Substitutions in a minibinder for a cyanobacterial S23 ribosomal protein

Target, S23 ribosomal protein from Cyanophyceae: MSQFLTRKQRYIIDQLPIRLGGIAANLARVNSFGKNPKNSKLVASLLRESAWFIEWSAPDTSLEFALELVEIQRQIVRWLADWSRIWNDELEREIVLAKSQNWSESLLIRSGLLEP

Starting binder: SKKKELKKLYYILDERVDDFRDELIRMIEEGGDPGELQKEYHELLVLLFLLILLLEEMEKEEDEDEDDDEGEDEEEIAEKIKKAKEKFKKKKQ

Predicted complex (target, then binder):
């Protein structure tokens, strides 16, 4: 049944904390898979999906949190705009991985999924 | 070319983002109502994202003929870009 839903429709079925966890999971995968230089296409895809998830979640968050989310989205878009150069520059690639991991950890905390 | 022109538009709008962000922060610090400016800021960021998606789709068409699962989204993205381009150009006046 749900296999015919759009990607957005499948994503927004989940409650906000789960949706934010999905963003965090993708950004952690950027760090994990990005350690292998052959994964350029996969990493770009994870970043792109993260930008879509932010777009679909930010309206349901507070003003302050939405501003943080869209700043993450902006940085992702800037990376994708120059992806070949960034991915092929070891220093730039390491920055992508480190920032993505930091965002993942921050989002997981802010999502409330870790609250007892 | 269209691709070159769209890249120029992306960079012009990307520079504009900093102006919107600075104004939004200033308004919040001064206790103003950021609502409309925040909406415009988010719309600009979405436009940048859509531009990059469109440019990526155009690169697929140049390299090969495979037009995958995003074929119908390209026209919708282009229309949104066209409307936003007009909106933000007028706002500069």
């Amino acid at each position: 049944m749900s296999q015919f839903l759009t990607r957005k429709q499948r994503y927004i079925i989940d409650q906000l904390p789960i949706r934010l966890g999905g963003i965090a999971a993708n950004l952690a995968r950027v760090n994990s898979f990005g350690k292998n230089p052959k994964n350029s296409k996969l990493v770009a895809s994870l970043l792109r999906e993260s930008a879509w998830f932010i777009e679909w979640s930010a309206p349901d968050t507070s003003l302050e949190f939405a501003l943080e989310l869209v700043e993450i989205q902006r940085q992702i878009v800037r990376w994708l705009a120059d992806w070949s150069r960034i991915w092929n520059d070891e220093l730039e690639r390491e920055i992508v991985l480190a920032k993505s991991q930091n965002w993942s950890e921050s989002l997981l905390i802010r999502s409330g999924l870790l609250e007892p | 070319s269209k691709k070159k022109e769209l890249k120029k538009l992306y960079y012009i709008l990307d520079e504009r983002v900093d102006d919107f962000r600075d104004e939004l922060i200033r308004m919040i610090e001064e206790g103003g109502d950021p609502g409309e400016l925040q909406k415009e800021y988010h719309e600009l960021l979405v436009l940048l994202f859509l531009l990059i998606l469109l440019l990526e789709e155009m690169e697929k068409e140049e390299d090969e003929d495979e037009d995958d699962d995003e074929g119908e989204d390209e026209e919708e993205i282009a229309e949104k870009i066209k409307k936003a381009k007009e909106k933000f150009k007028k706002k500069k006046q």

All structures and binding effects described here are inferred by computation, not observed in experiments.

Problem: How do Pro34Thr, in a binder loop, and Phe49Leu, in helix 2, affect the starting sequence?

Solution: The variant is a poorer predicted binder and cannot be placed reliably. Pro34 only grazes target Leu63, whereas Phe49 packs against target Arg48, Ala51, Trp52 and Val77. Leucine may underfill that patch, though either substitution could be responsible.

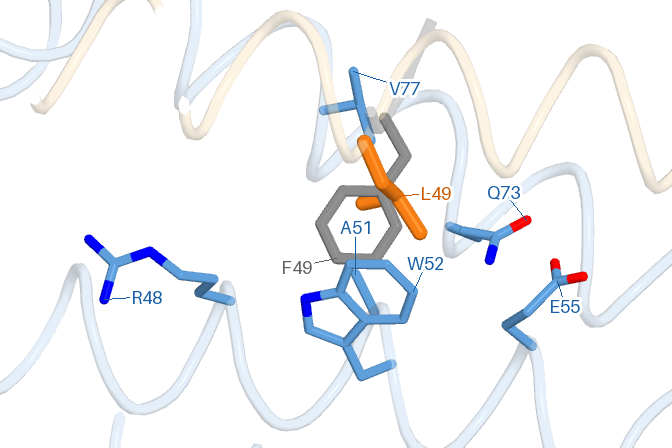
Phe49Leu near target Arg48, Trp52 and Val77, with the old side chain gray, the new one orange and target residues blue. Each close-up shows one of several predicted models, with close polar atoms joined by dashes; the text counts only contacts that most of the models share.

Problem: What does Phe49Tyr do alone?

Solution: It is expected to hurt, and its pose is uncertain. Tyrosine keeps the ring but adds a hydroxyl, which may be hard to accommodate among target Ala51, Trp52 and Val77.

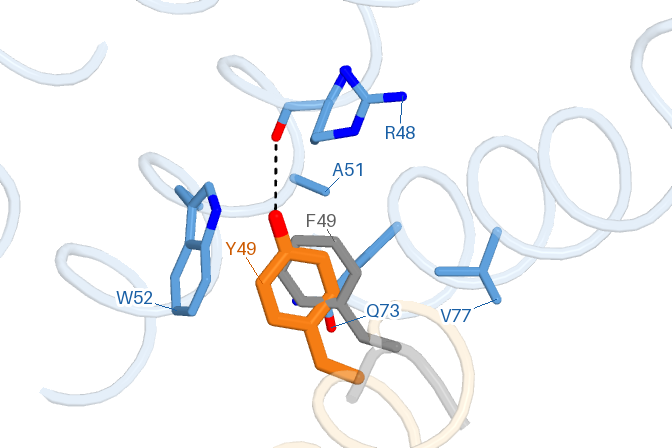
Phe49Tyr near target Ala51, Trp52 and Val77.

Problem: How do Tyr10Asp in helix 1 and Tyr41Glu in helix 2 fare?

Solution: Together they are predicted to diminish binding, leaving no dependable pose. Tyr10 covers target Val77 and Ala81, while Tyr41 packs on target Leu67 and hydrogen-bonds to Glu71. Acids probably suit these nonpolar surfaces poorly, and Glu41 could repel Glu71.

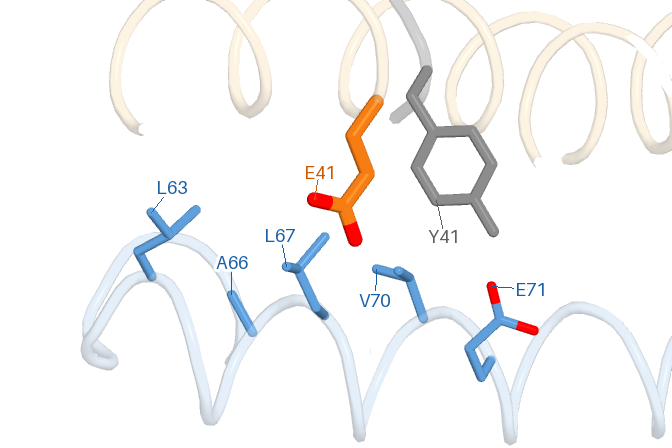
Tyr41Glu, overlaid on the parent's pose, near target Leu67 and Glu71.

Problem: What happens when His42Asn, in helix 2, accompanies Phe49Tyr?

Solution: This variant is inferior by the score and has no trustworthy placement. His42 packs on target Val70 in the parent sequence. Since Phe49Tyr is unfavorable alone, asparagine's contribution is unclear.

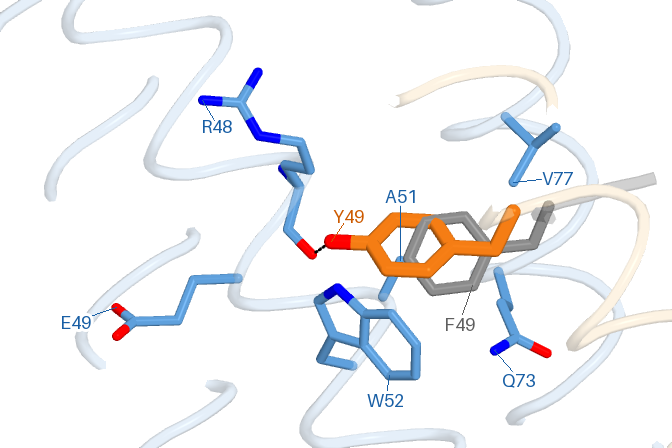
Phe49Tyr near target Arg48, Trp52 and Val77.

Problem: What follows from Asp14Glu and Asp18Thr in helix 1?

Solution: Predicted binding declines, and the pose is unresolved. Asp14 forms salt bridges with target Arg74 and Arg78 and a backbone hydrogen bond with Arg74, which Asp18 also pairs with. Glutamate changes the reach and threonine removes a charge, so either could upset this network.

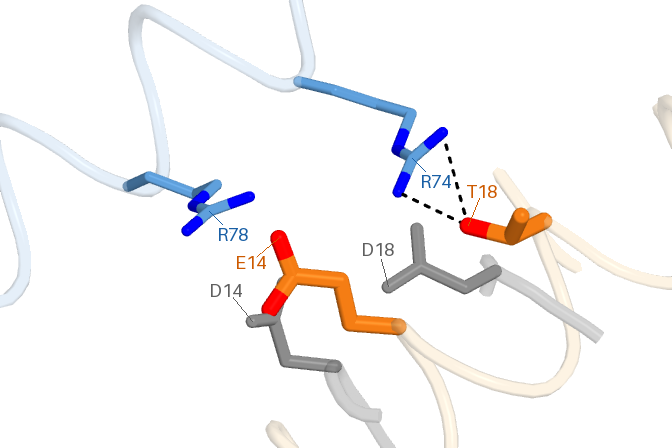
Asp14Glu and Asp18Thr near target Arg74 and Arg78.

Problem: How do Val17Lys in helix 1 and Leu45Arg in helix 2 perform?

Solution: They make a poorer predicted binder, without a credible pose. Both original residues pack on target Arg74, and Leu45 also meets Val70. Positive charges here plausibly repel the arginine.

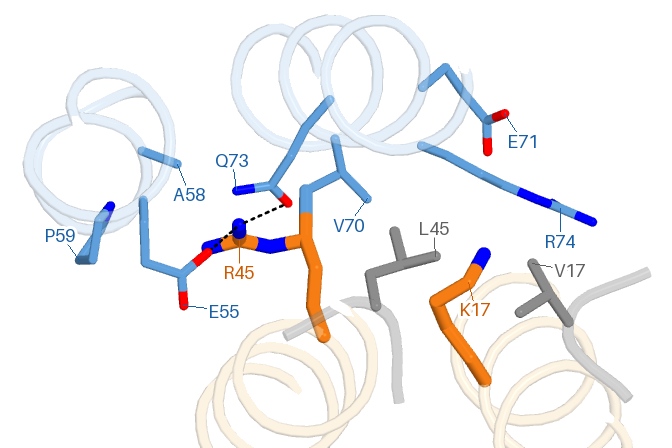
Val17Lys and Leu45Arg near target Val70 and Arg74.

Problem: What is the effect of Val17Ala?

Solution: It is predicted to boost binding greatly, and the variant becomes the parent sequence. Valine packs on target Arg74, while alanine scarcely reaches it. Binder Asp18 gains a salt bridge with target Arg78, Gln38 hydrogen-bonds to the target backbone at Leu63, and Tyr41 packs on target Glu71. A small side chain may give Arg74 room and let the helices settle together.

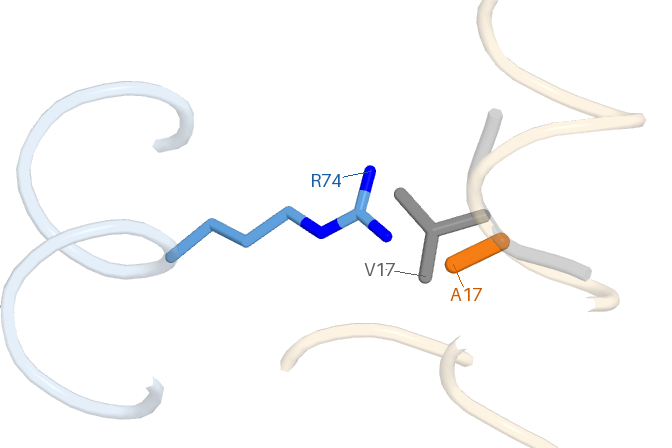
Val17Ala beside target Arg74.

Problem: How do Tyr41Phe and Val46Gly, both in helix 2, compare with this parent?

Solution: The pair is expected to hurt badly. Tyr41 packs on target Leu67 and Glu71 and hydrogen-bonds to Glu71 and Arg74; phenylalanine, lacking the hydroxyl, only packs on Val70. Glycine gives up most of Val46's contact with target Glu55 and may loosen the helix. Binder Gln38 also loses its hydrogen bond, and His42 trades target Ala66 for Pro59. Either substitution could drive the decline.

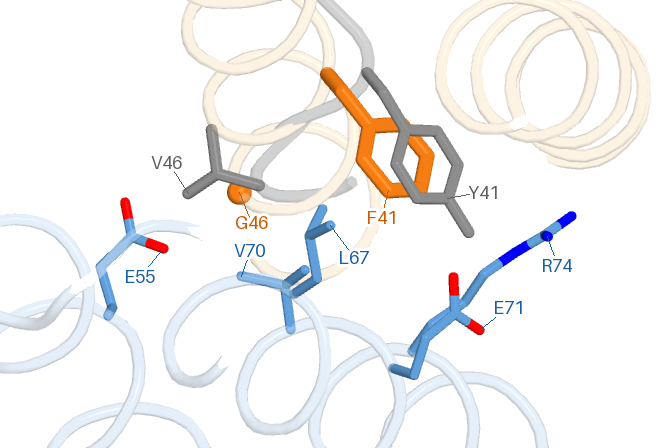
Tyr41Phe and Val46Gly near target Glu55, Val70, Glu71 and Arg74.

Problem: What does His42Asn do by itself?

Solution: It is predicted to diminish binding. Histidine lies against target Ala66 and Val70, but the smaller asparagine just brushes Val70, suggesting that the ring provides useful coverage. Binder Leu24 also loses its packing on target Leu67, as does Tyr41 on Glu71.

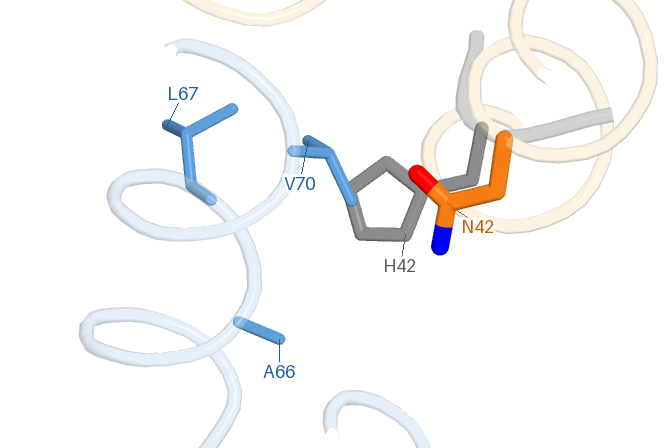
His42Asn near target Ala66 and Val70.

Problem: How does Gly71Tyr, in a binder loop, fare?

Solution: The result is a poorer predicted binder. Glycine has no lasting target contact, whereas tyrosine hydrogen-bonds to target Arg7 and packs on Arg7, Trp52 and Trp56. These gains do not explain the outcome; perhaps the loop needs glycine's flexibility.

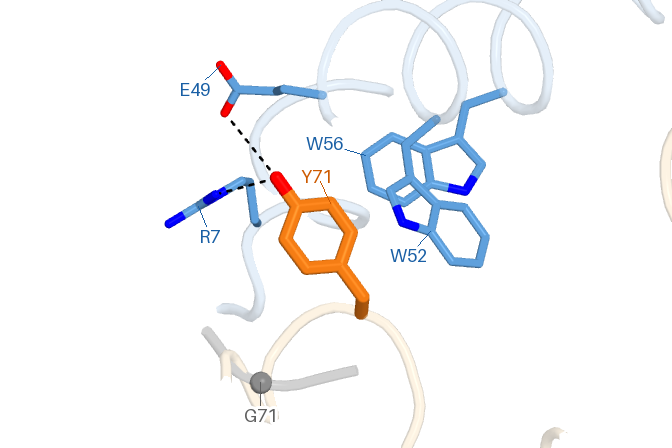
Gly71Tyr, with the old binder overlaid on the new pose, near target Arg7, Trp52 and Trp56.

Problem: What comes of Leu45Met and Glu66Ala in helix 2?

Solution: This variant is far inferior by the score. Methionine keeps leucine's packing on target Val70 and Arg74, and binder position 66 has no stable target contact either way. Binder Tyr41 gains target Val70 while His42 loses Ala66, shifts that hardly explain so large a drop.

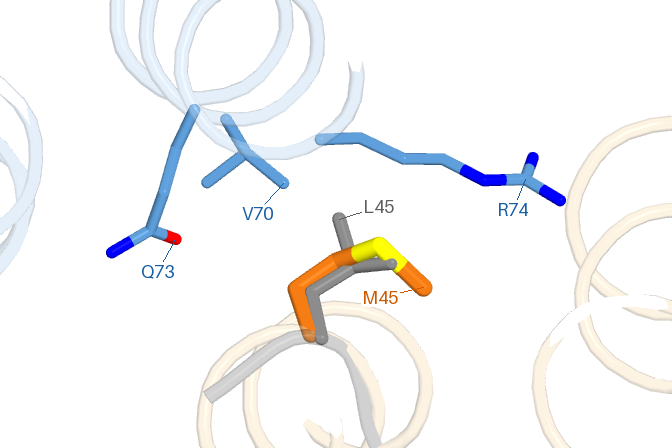
Leu45Met near target Val70 and Arg74.

Problem: What does the loop substitution Gly32Glu do?

Solution: It is expected to help and is carried into the parent sequence. Neither residue contacts the target consistently, so the effect is probably indirect. Binder Ile28 now packs on target Leu63 and Glu64, and Tyr41 on Val70. Meanwhile, binder Leu24 leaves target Leu67, His42 leaves Ala66, and Gln38 loses its hydrogen bond.

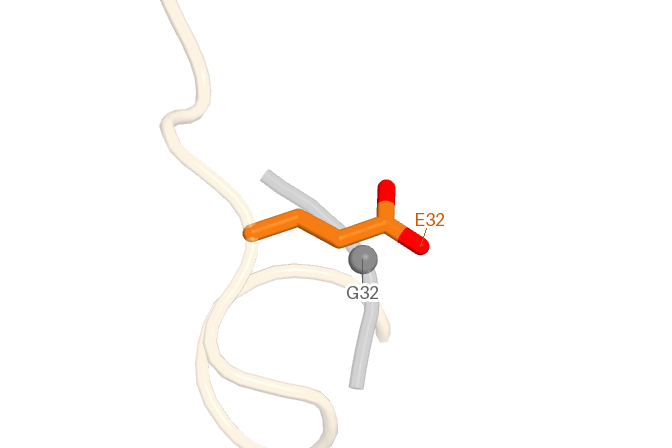
Gly32Glu, with no target residue close enough to draw.

Problem: How do Ile28Leu in helix 1 and Leu50Lys in helix 2 fare?

Solution: They are predicted to diminish binding. Leu28 only skims target Glu64 and Leu67, giving up isoleucine's packing on Leu63 and Glu64. Lys50 exchanges packing on target Trp52 for a salt bridge with Glu55. That charge pair apparently cannot offset the combined loss of packing.

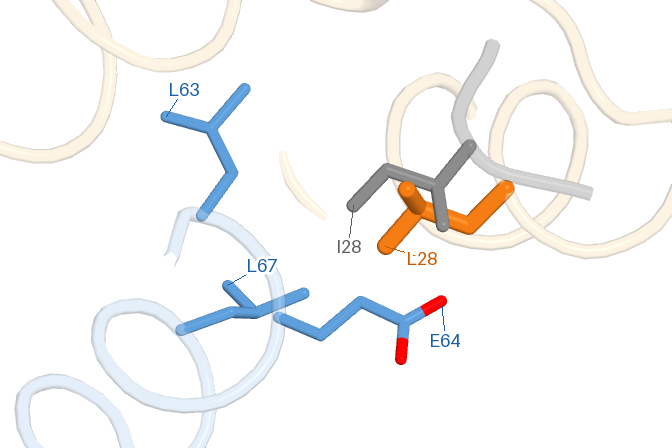
Ile28Leu near target Leu63, Glu64 and Leu67.

Problem: What results from Leu51Met and Leu55Ala in helix 2?

Solution: The variant is a better predicted binder, and both substitutions join the parent sequence. Neither position keeps a target contact before or after, so the interface offers no explanation. The binder's own packing may change, but neither substitution can be credited separately.

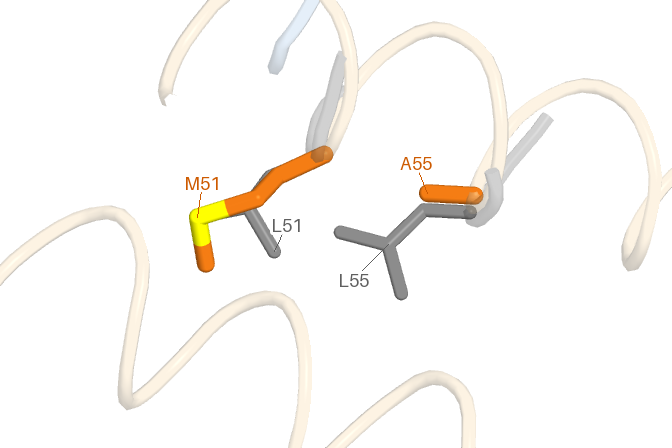
Leu51Met and Leu55Ala, with no target residue close enough to draw.

Problem: What about Leu37Gln in helix 2?

Solution: Predicted binding is essentially unchanged, and the parent sequence stays. Neither side chain engages the target steadily, which may be why a polar replacement is tolerated.

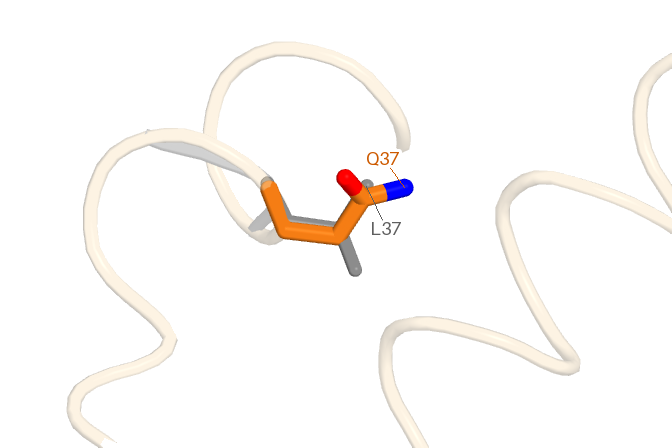
Leu37Gln, with no target residue close enough to draw.

Problem: How does Ile52Pro in helix 2 perform?

Solution: It is expected to hurt severely. Isoleucine packs on target Val77, Leu80 and Ala81, and proline loses Leu80. Binder Lys7 also loses its hydrogen bond to the target backbone at Ala81, while His42 and Val46 release target Val70 and Glu55. Proline lacks a backbone amide hydrogen, so helix distortion could explain these scattered losses.

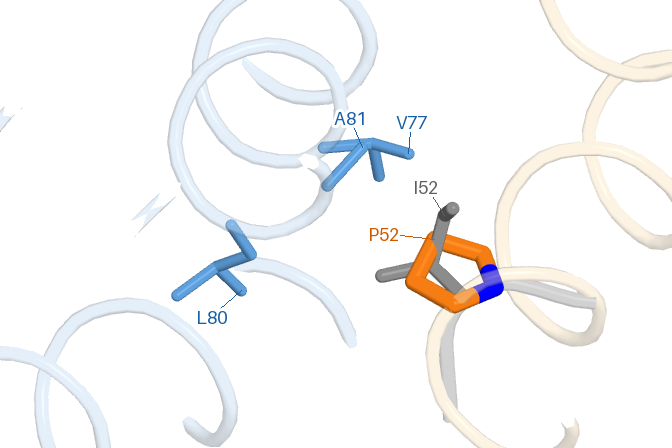
Ile52Pro near target Val77, Leu80 and Ala81.

Problem: What does Glu56Met in helix 2 do?

Solution: It gives a poorer predicted binder. Glutamate's salt bridge with target Arg48 gives way to methionine packing on target Leu80. The charge pair seems more valuable here.

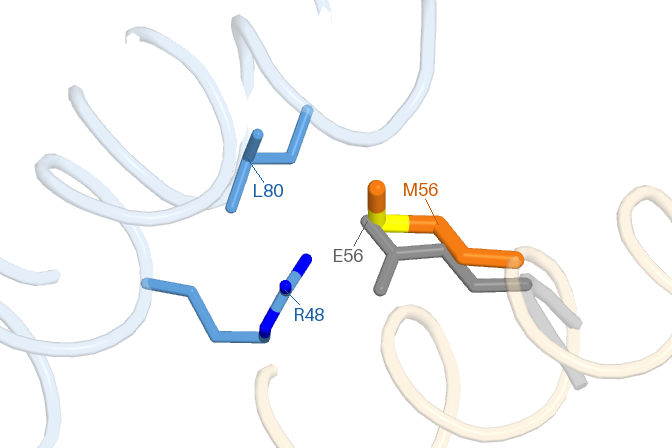
Glu56Met near target Arg48 and Leu80.

The best design carries Val17Ala, Gly32Glu, Leu51Met and Leu55Ala. It is a far better predicted binder than the start, with a confidently modelled interface.

Final binder: SKKKELKKLYYILDERADDFRDELIRMIEEGEDPGELQKEYHELLVLLFLMILLAEEMEKEEDEDEDDDEGEDEEEIAEKIKKAKEKFKKKKQ

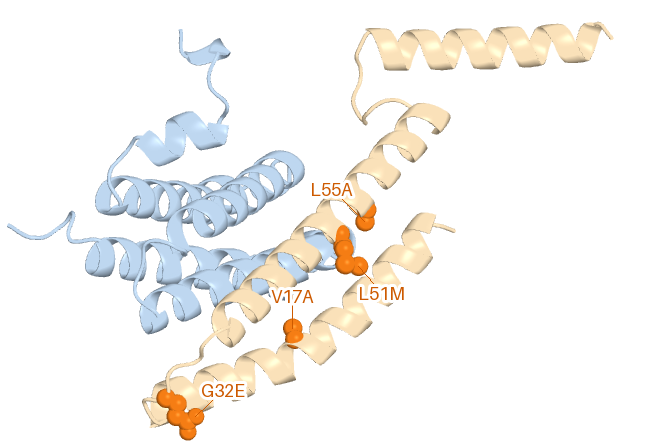
The final complex, with the target pale blue, the binder pale orange and substituted side chains as orange spheres.

For this target, the predictions favor a small residue at binder position 17, alongside Asp14 and Asp18 facing target Arg74 and Arg78, and an acid at 56 for target Arg48. They favor Phe49 against target Trp52 and its neighbors, His42 on target Val70, and Ile52 on target Val77, Leu80 and Ala81. Evidence from paired substitutions, which is less certain, supports Tyr10 for packing, Tyr41 for packing and hydrogen bonds, and branched nonpolar side chains in Ile28, Leu45, Val46 and Leu50. Away from the interface, Glu32 and the Met51 and Ala55 pair are preferred.

The predictions argue against proline within helix 2, a hydroxyl at position 49, tyrosine at loop position 71 and, more tentatively, positive charges beside target Arg74 or acids replacing the interface tyrosines.